Side-chain substitutions in a minibinder against an AsnC family regulator

A binder at this site must cover a patch of leucine, valine and methionine side chains while accommodating the charged and polar groups scattered around it. The target is an AsnC family transcriptional regulator from the Parcubacteria group, possibly a single domain of it, and the binder is a helical protein of 68 residues. Every structure and effect reported here comes from computation, not measurement.

Target sequence: MRQFLKVPQRIHNAVILMTDLAEHGRDGILVSLNEVAERNGLSRGFLEKIAVLLKEAGLIEARRGASGGYVLSRSAKHITISDIVTAVEGPMAFIDCLGGGSCNMSSKCSTRQVWANVQKRVEESMTEMTLADVLGRSSDL

Starting binder sequence: GSEEYEELLRAALEHAREMLRNGDSLVSVRFYFLLMFHAVRKASEGDPEVQEAAREIRREFDELLAAQ

Predicted complex (target, then binder):
């Protein structure tokens, strides 16, 4: 049975990009968008658009060098999911997409109320959840 | 009530198992599970029965991923 929480693809792919940089960009090793695309089966063009937004938000840095590439601007434990969402979708738009005005389990009143309560907490979850949590590097969650 | 929150926690764990069976990456599995898990915990903070179930489900999730 599938979850009813729907995360826009742009957000999901941004998280994939950020985690790939965190895992493969250690110790001064730069990660190219081609490498991210190949490892994760993603479009290079889509990643380029996401990278611009992440860079403008100060979450990643472009570096010059023999091969060029990207690194995280700070430790994965200091980057929240909310930081990433705000960078790629802005502070307002994604809330409606995640909760969309209706619960598709609306056939039961008590189930609808529980789902509505959970949806209200999704934003809090994003502000407390870090990239390190998604990488499995933290036990706080 | 409590039962519905606990059902959501179990559904999140079952969804994580399904994603792993389908070959989804550990990053994607953690992202979706933790997002739902944390939201359910916050929505049910005043319910100690749900909080205990959440701790149990979290242990099961951690074991599931450790076995990968």
């Amino acid at each position: 049975m599938r979850q009813f929480l729907k995360v826009p693809q742009r957000i999901h792919n941004a998280v994939i990009l950020m985690t790939d940089l965190a895992e493969h960009g250690r110790d001064g090793i730069l990660v190219s968008l081609n490498e991210v695309a190949e490892r994760n089966g993603l479009s290079r063009g889509f990643l380029e658009k996401i990278a611009v937004l992440l860079k403008e938000a100060g979450l990643i840095e472009a570096r010059r060098g023999a091969s060029g590439g990207y690194v995280l601007s700070r430790s994965a434990k200091h980057i929240t999911i909310s930081d990433i969402v705000t960078a790629v979708e802005g502070p307002m738009a994604f809330i409606d997409c995640l909760g969309g005005g209706s619960c598709n389990m609306s056939s039961k009143c008590s189930t609808r109320q529980v789902w509505a309560n959970v949806q209200k907490r999704v934003e809090e979850s994003m502000t407390e959840m870090t990239l390190a949590d998604v990488l499995g590097r933290s036990s706080d969650l | 009530g409590s039962e519905e929150y606990e059902e959501l926690l179990r559904a999140a764990l079952e969804h994580a198992r399904e994603m792993l069976r389908n070959g989804d990456s550990l990053v994607s599995v953690r992202f979706y599970f933790l997002l739902m898990f944390h939201a359910v915990r916050k929505a049910s903070e005043g319910d100690p029965e749900v909080q205990e179930a959440a701790r149990e489900i979290r242990r099961e999730f951690d074991e599931l991923l450790a076995a990968q």

The binder's second helix makes most of the initial contacts, running from target H12 and T19 past M129 to the helix bearing V118 and R121. Its first helix meets target S110 to V118, and its third reaches target L141. Each trial makes substitutions in the parent, the best binder up to that point, and is compared with it.

In trial 1, A39→D with R58→Q is predicted to be strongly detrimental to binding. Binder A39, in the second helix, lies against target R121 and V122, while R58, in the third, hydrogen bonds to the backbone of target L141. The variant cannot be placed reliably on the target. Burying a carboxylate beside valine may be costly even with an arginine nearby, although the R58 change could also contribute.

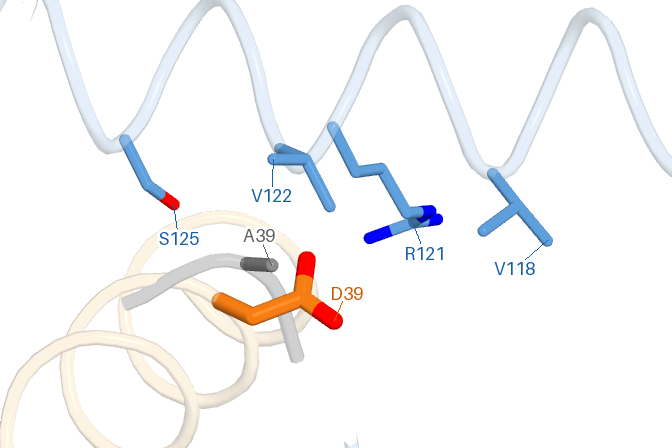
A39→D beside target V118, R121, V122 and S125, with the old side chain gray, the new one orange and target residues blue. Here and below, any dashes link polar atoms that lie close in one sampled model; a bond that most other predictions lack is treated as absent in the text.

For the A12→V, L34→G variant of trial 2, binding probably deteriorates. Binder L34 rests on target M129 and D133, whereas glycine only grazes M129, and the new valine in the first helix scarcely reaches target L5. Glycine removes nonpolar surface and tends to destabilize helices, and either effect could explain the decline.

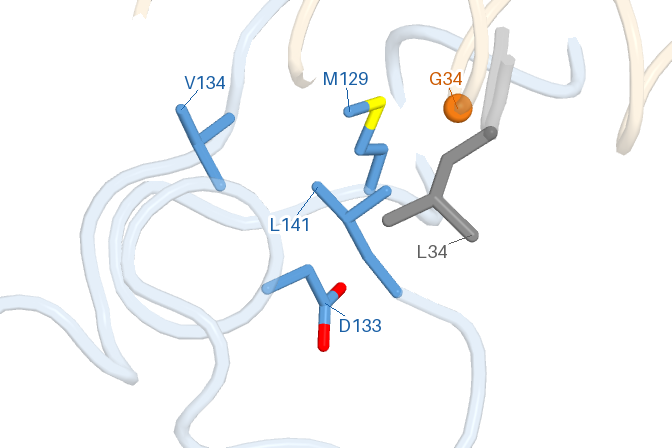
L34→G with target M129, D133, V134 and L141.

In trial 3, the sequence containing L8→I and V27→H is predicted to bind more tightly, and it becomes the parent. Binder I8 keeps the contact with target W115 and adds F4. Early in the second helix, H27 still meets target T19 but also reaches L135 and hydrogen bonds to E23 and the V134 backbone. An imidazole plausibly suits this partly polar edge, but the gain belongs to the pair.

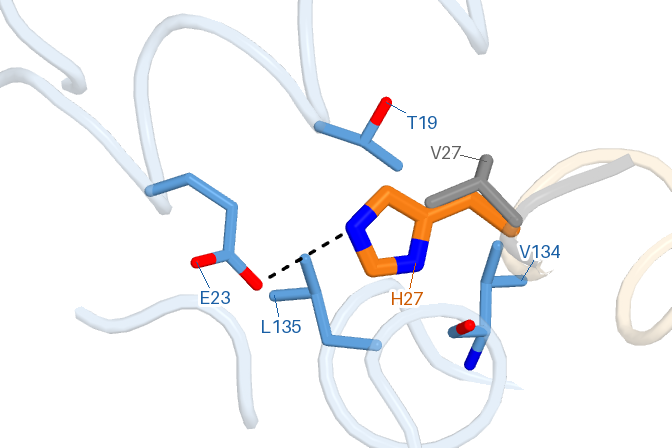
V27→H with target T19, E23, V134 and L135.

Trial 4 pairs F31→I with A39→E, and predicted affinity falls far below the parent's. No dependable bound arrangement emerges. In the parent, the F31 ring sits among target V7, V15, I81, M129 and V134, a hydrophobic pocket that isoleucine may fill poorly. Glutamate also brings a negative charge to position 39, as in trial 1.

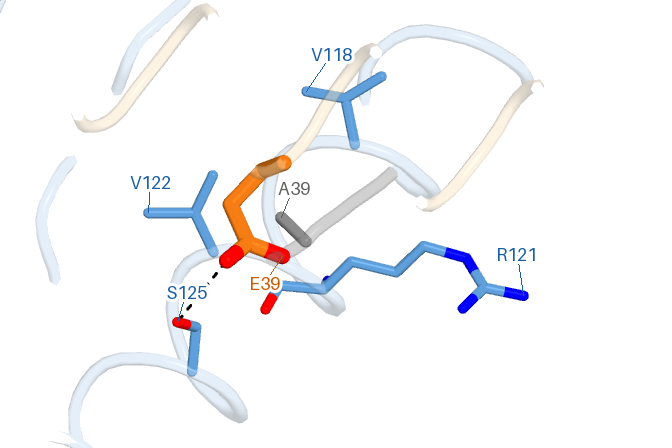
A39→E with target V118, R121, V122 and S125.

In trial 5, Y5→N with M36→W greatly weakens modelled binding. Binder Y5 covers target V114 and V118 and hydrogen bonds to N117, but the shorter asparagine holds no lasting contact. W36 meets target F4 and L5 just as methionine does, while binder I8 and A11 lose F4. Both the missing tyrosine ring and crowding by tryptophan are plausible causes.

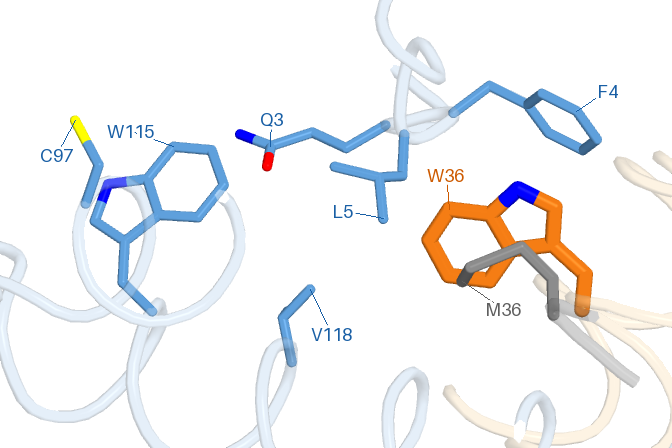
M36→W with target F4, L5, W115 and V118.

In trial 6, F31→M, Y32→F and A39→I, compared with the parent, are predicted to reduce affinity sharply. Binder M31 stays in the pocket but exchanges target I81 for I11. F32 retains target L5 and loses V7 and H12. I39 gains target V118 but gives up R121 and a backbone hydrogen bond to S125. Nonpolar character alone thus appears insufficient across these positions.

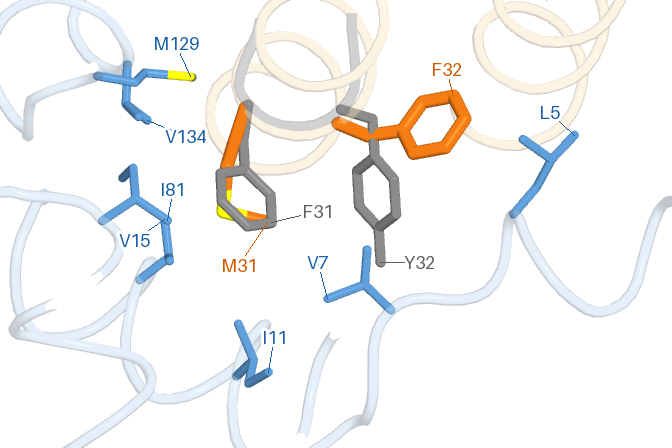
F31→M and Y32→F with target L5, V7, I11, V15, I81, M129 and V134.

In trial 7, E4→D with Y5→F is expected to be detrimental to binding. Both first-helix residues keep their nonpolar contacts, but the shorter aspartate no longer hydrogen bonds to target S110, and phenylalanine lacks the hydroxyl to bond with N117. These polar links probably help hold the first helix, though their separate contributions are unresolved.

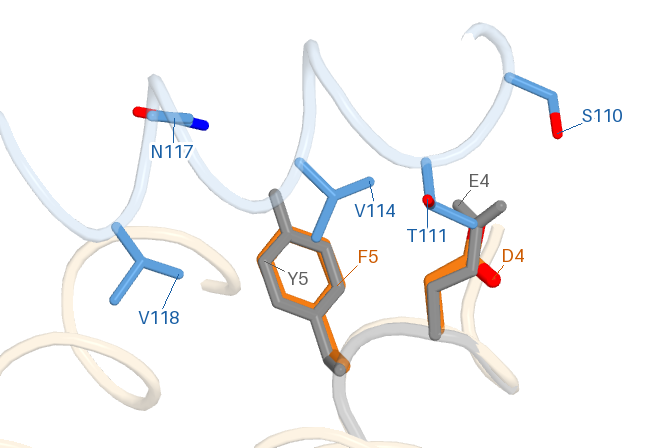
E4→D and Y5→F with target S110, V114, N117 and V118.

For the I8→D, L34→Y variant of trial 8, binding probably deteriorates severely, and no credible complex is obtained. Aspartate puts a charge where binder I8 meets the aromatic target residues F4 and W115, a likely penalty. Tyrosine may also be too bulky for the space that leucine occupies beside target M129 and D133.

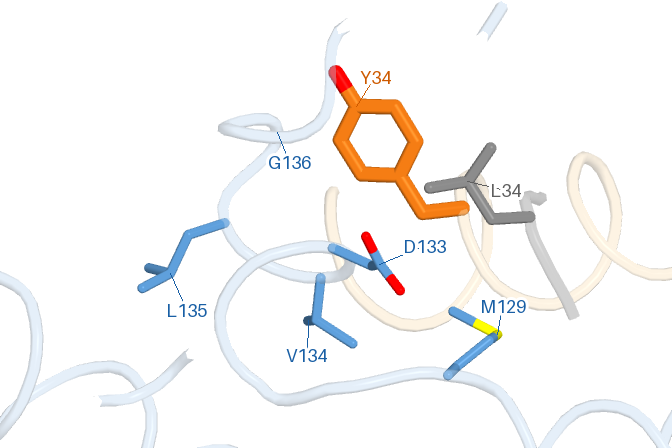
L34→Y with target M129, D133, V134 and L135.

In trial 9, the sequence containing Y32→F and M36→L is predicted to bind far more loosely. Binder F32 touches target F4 and L5 but, as in trial 6, loses V7 and H12. The branched L36 keeps target F4 and loses L5. The recurring loss suggests that a polar group helps orient position 32 toward H12, although phenylalanine is never tested alone.

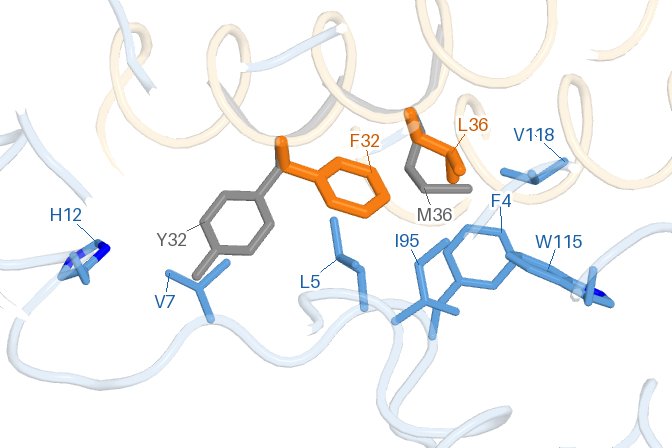
M36→L and Y32→F with target F4, L5, V7 and H12.

Trial 10 combines L35→A with R58→H and gives a large decline in predicted affinity, leaving the binder's placement uncertain. In the parent, L35 projects from the second helix onto target V122, M126 and M129, while R58 only brushes L141. Alanine would cover less of this nonpolar patch, but the effect cannot be separated from that of losing the arginine.

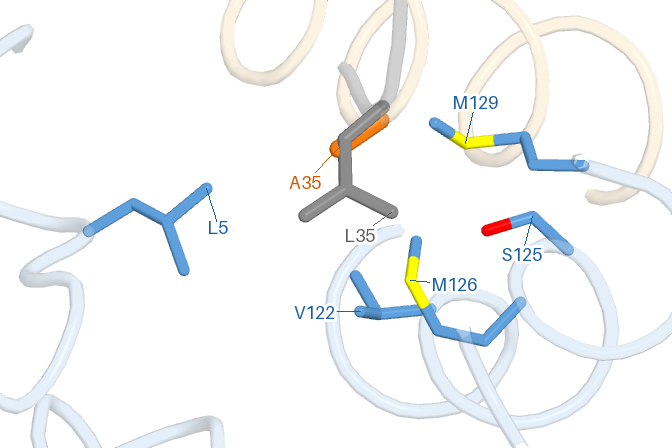
L35→A with target L5, V122, M126 and M129.

In trial 11, L35→E with R58→N markedly weakens computed binding, again without a reliable placement. Glutamate would bring a carboxylate against target V122, M126 and M129, which offer little compensation for its lost hydration. Binder R58 is replaced here too, so its role remains open.

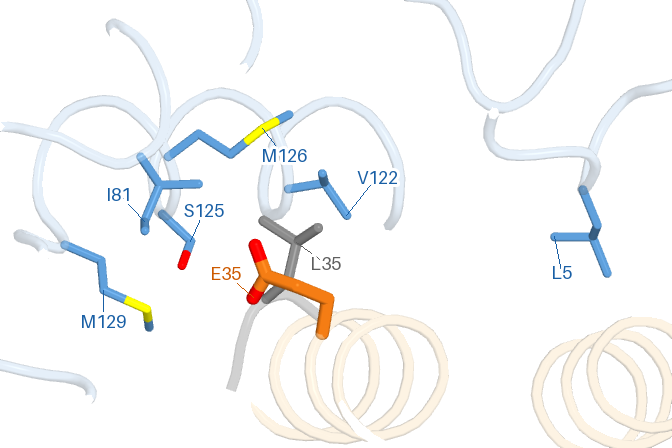
L35→E with target V122, S125, M126 and M129.

In trial 12, A12→T with H27→P is predicted roughly to preserve the parent's affinity, and the parent is retained. Binder T12 loses alanine's contact with target F4. P27 keeps only target T19, giving up L135 and both hydrogen bonds of the histidine. Proline is often tolerated near the start of a helix, and the result suggests that those bonds are dispensable.

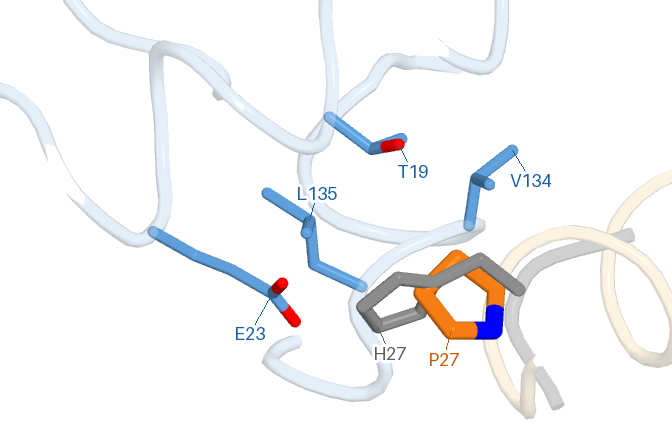
H27→P with target T19, E23, V134 and L135.

In trial 13, the combination of A12→K, M36→R and A39→R is predicted to be highly detrimental. No bound geometry can be trusted. Three long, positive side chains replace nonpolar ones that face target F4, L5, R121 and V122. Crowding, buried charge and repulsion between binder R39 and target R121 are all possible causes.

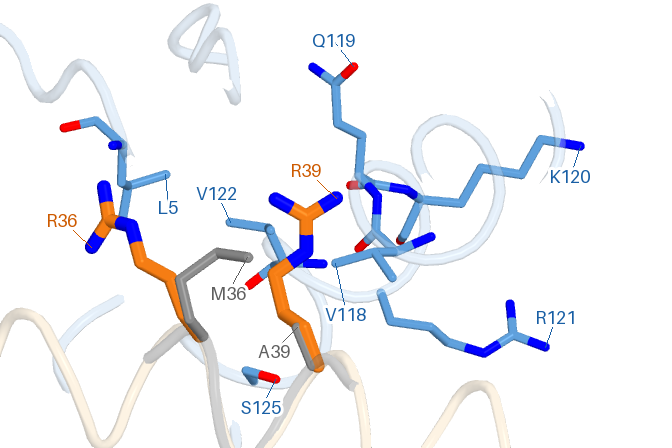
A39→R and M36→R, laid onto the parent's pose, with target L5, V118, R121, V122 and S125.

For the A11→F, R41→V, R58→E variant of trial 14, binding probably worsens. The first-helix F11 keeps target F4 and adds R2. However, V41 and E58 lose the arginines' slight contacts with target L141, and binder H38 loses that residue too. A looser hold on this end of the target may outweigh the added aromatic contact.

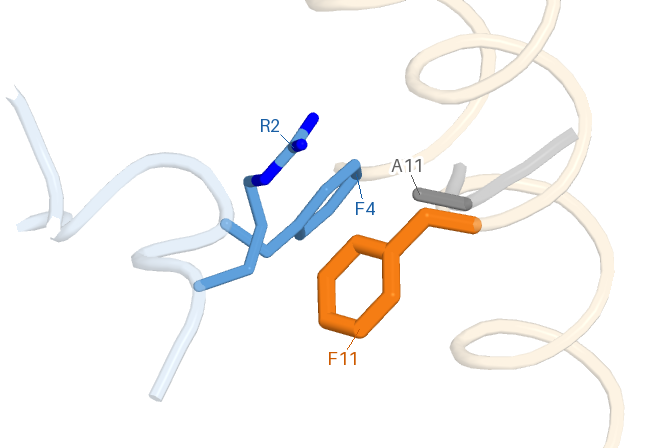
A11→F with target R2 and F4.

In trial 15, the sequence containing E18→Q, R30→L and K42→R is expected to bind much more loosely. Binder position 18 has no persistent contact before or after. R30 lies along target V134, L135 and G136, whereas leucine just reaches V134. R42 keeps the salt bridge to target E128 but loses E124 and brings its charge close to R121. Lost coverage and repulsion may both contribute.

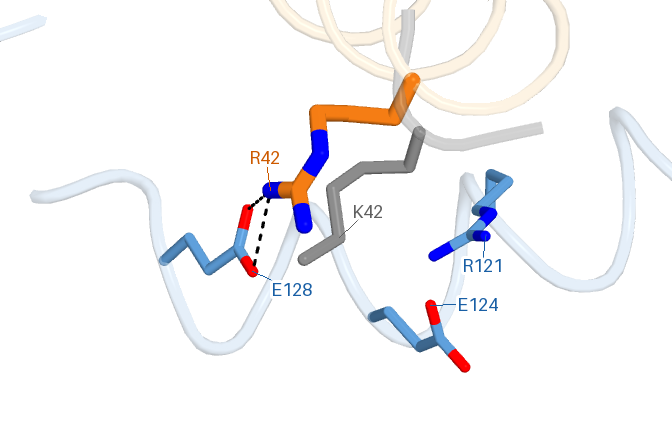
K42→R with target R121, E124 and E128.

Trial 16 introduces Y32→D, F37→S and A39→T, and predicted affinity improves on the parent's, so all three are carried forward. Binder D32 gives up target L5 but keeps V7 and hydrogen bonds to H12. T39 retains the contacts of alanine, adds target V118 and forms a further hydrogen bond to S125. Small and uncharged, with both a methyl and a hydroxyl, threonine plausibly fits where aspartate, glutamate, arginine and isoleucine do not. Position 37 makes no stable target contact in either form, and no single substitution can be credited.

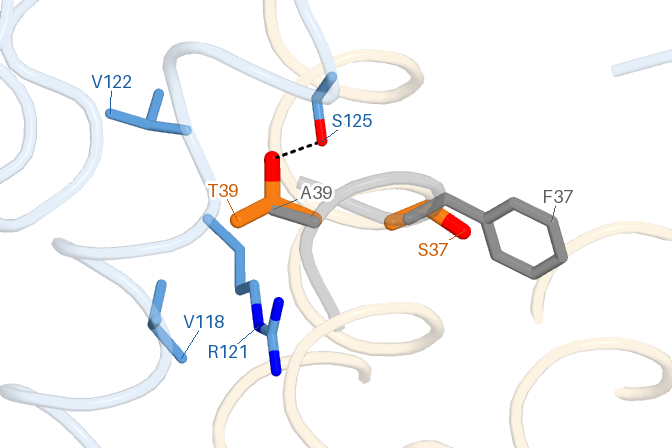
A39→T and F37→S with target V118, R121, V122 and S125.

In trial 17, S28→I with K42→L improves modelled binding, giving a new parent. Binder S28 touches only target H12, while isoleucine extends to V15 and I16. L42 forfeits the salt bridges to target E124 and E128 but lies against R121, E124 and S125, with a backbone hydrogen bond to R121. Added nonpolar coverage and removal of a positive charge near R121 may together outweigh the lost ion pairs.

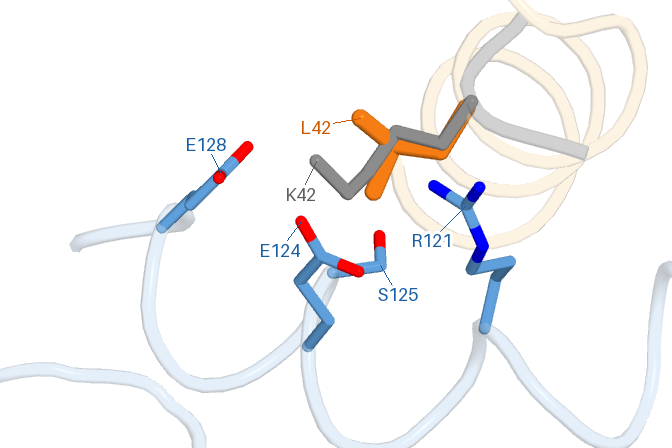
K42→L with target R121, E124, S125 and E128.

In trial 18, E4→V, L35→A and V40→T are predicted to leave affinity close to the parent's, and they are not adopted. Binder V4 keeps target V114 without the hydrogen bond to S110. A35 loses target L5 but touches M126 and M129, and position 40 remains marginal to V118. Neither the S110 bond nor a large residue at 35 appears essential here, so the decline in trial 10 may reflect R58→H or the different parent.

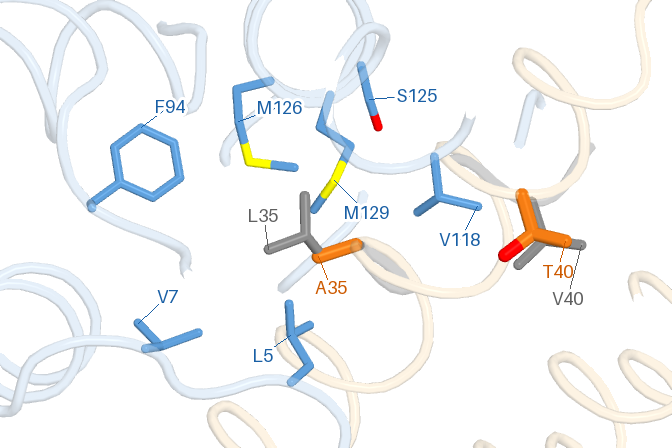
L35→A and V40→T with target L5, V118, M126 and M129.

The best design is that of trial 17, carrying L8→I, V27→H, S28→I, Y32→D, F37→S, A39→T and K42→L. It is predicted to bind far better than the starting binder, with a confidently modelled interface.

Final binder sequence: GSEEYEEILRAALEHAREMLRNGDSLHIVRFDFLLMSHTVRLASEGDPEVQEAAREIRREFDELLAAQ

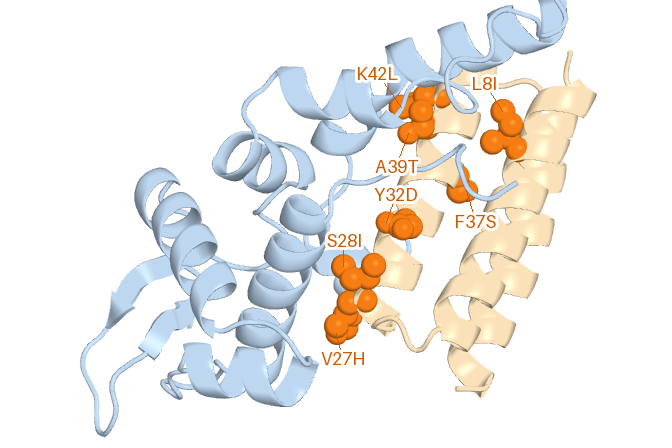
The final complex, with the target pale blue, the binder pale orange and side chains that differ from the start as orange spheres.

Because every trial changes several residues, the preferences at individual positions are inferences. The predictions favor a second helix that sets F31 in the pocket around target V7, V15, I81 and M129, with nonpolar support from I28, L34, L35 and M36, although alanine can serve at 35. They favor a hydrogen-bonding side chain at binder position 32 for target H12, a small uncharged one such as threonine at 39 for V122 and S125, and leucine at 42 along R121. Elsewhere they favor keeping binder Y5 against target V114 and N117, a nonpolar residue at 8 against W115, R30 along V134, and possibly R58 near L141. Binder positions 4 and 27 appear more permissive. The predictions disfavor charge at binder positions 8, 35, 36 and 39, bulk at 39, phenylalanine at 32, glycine at 34, and arginine placed beside target R121.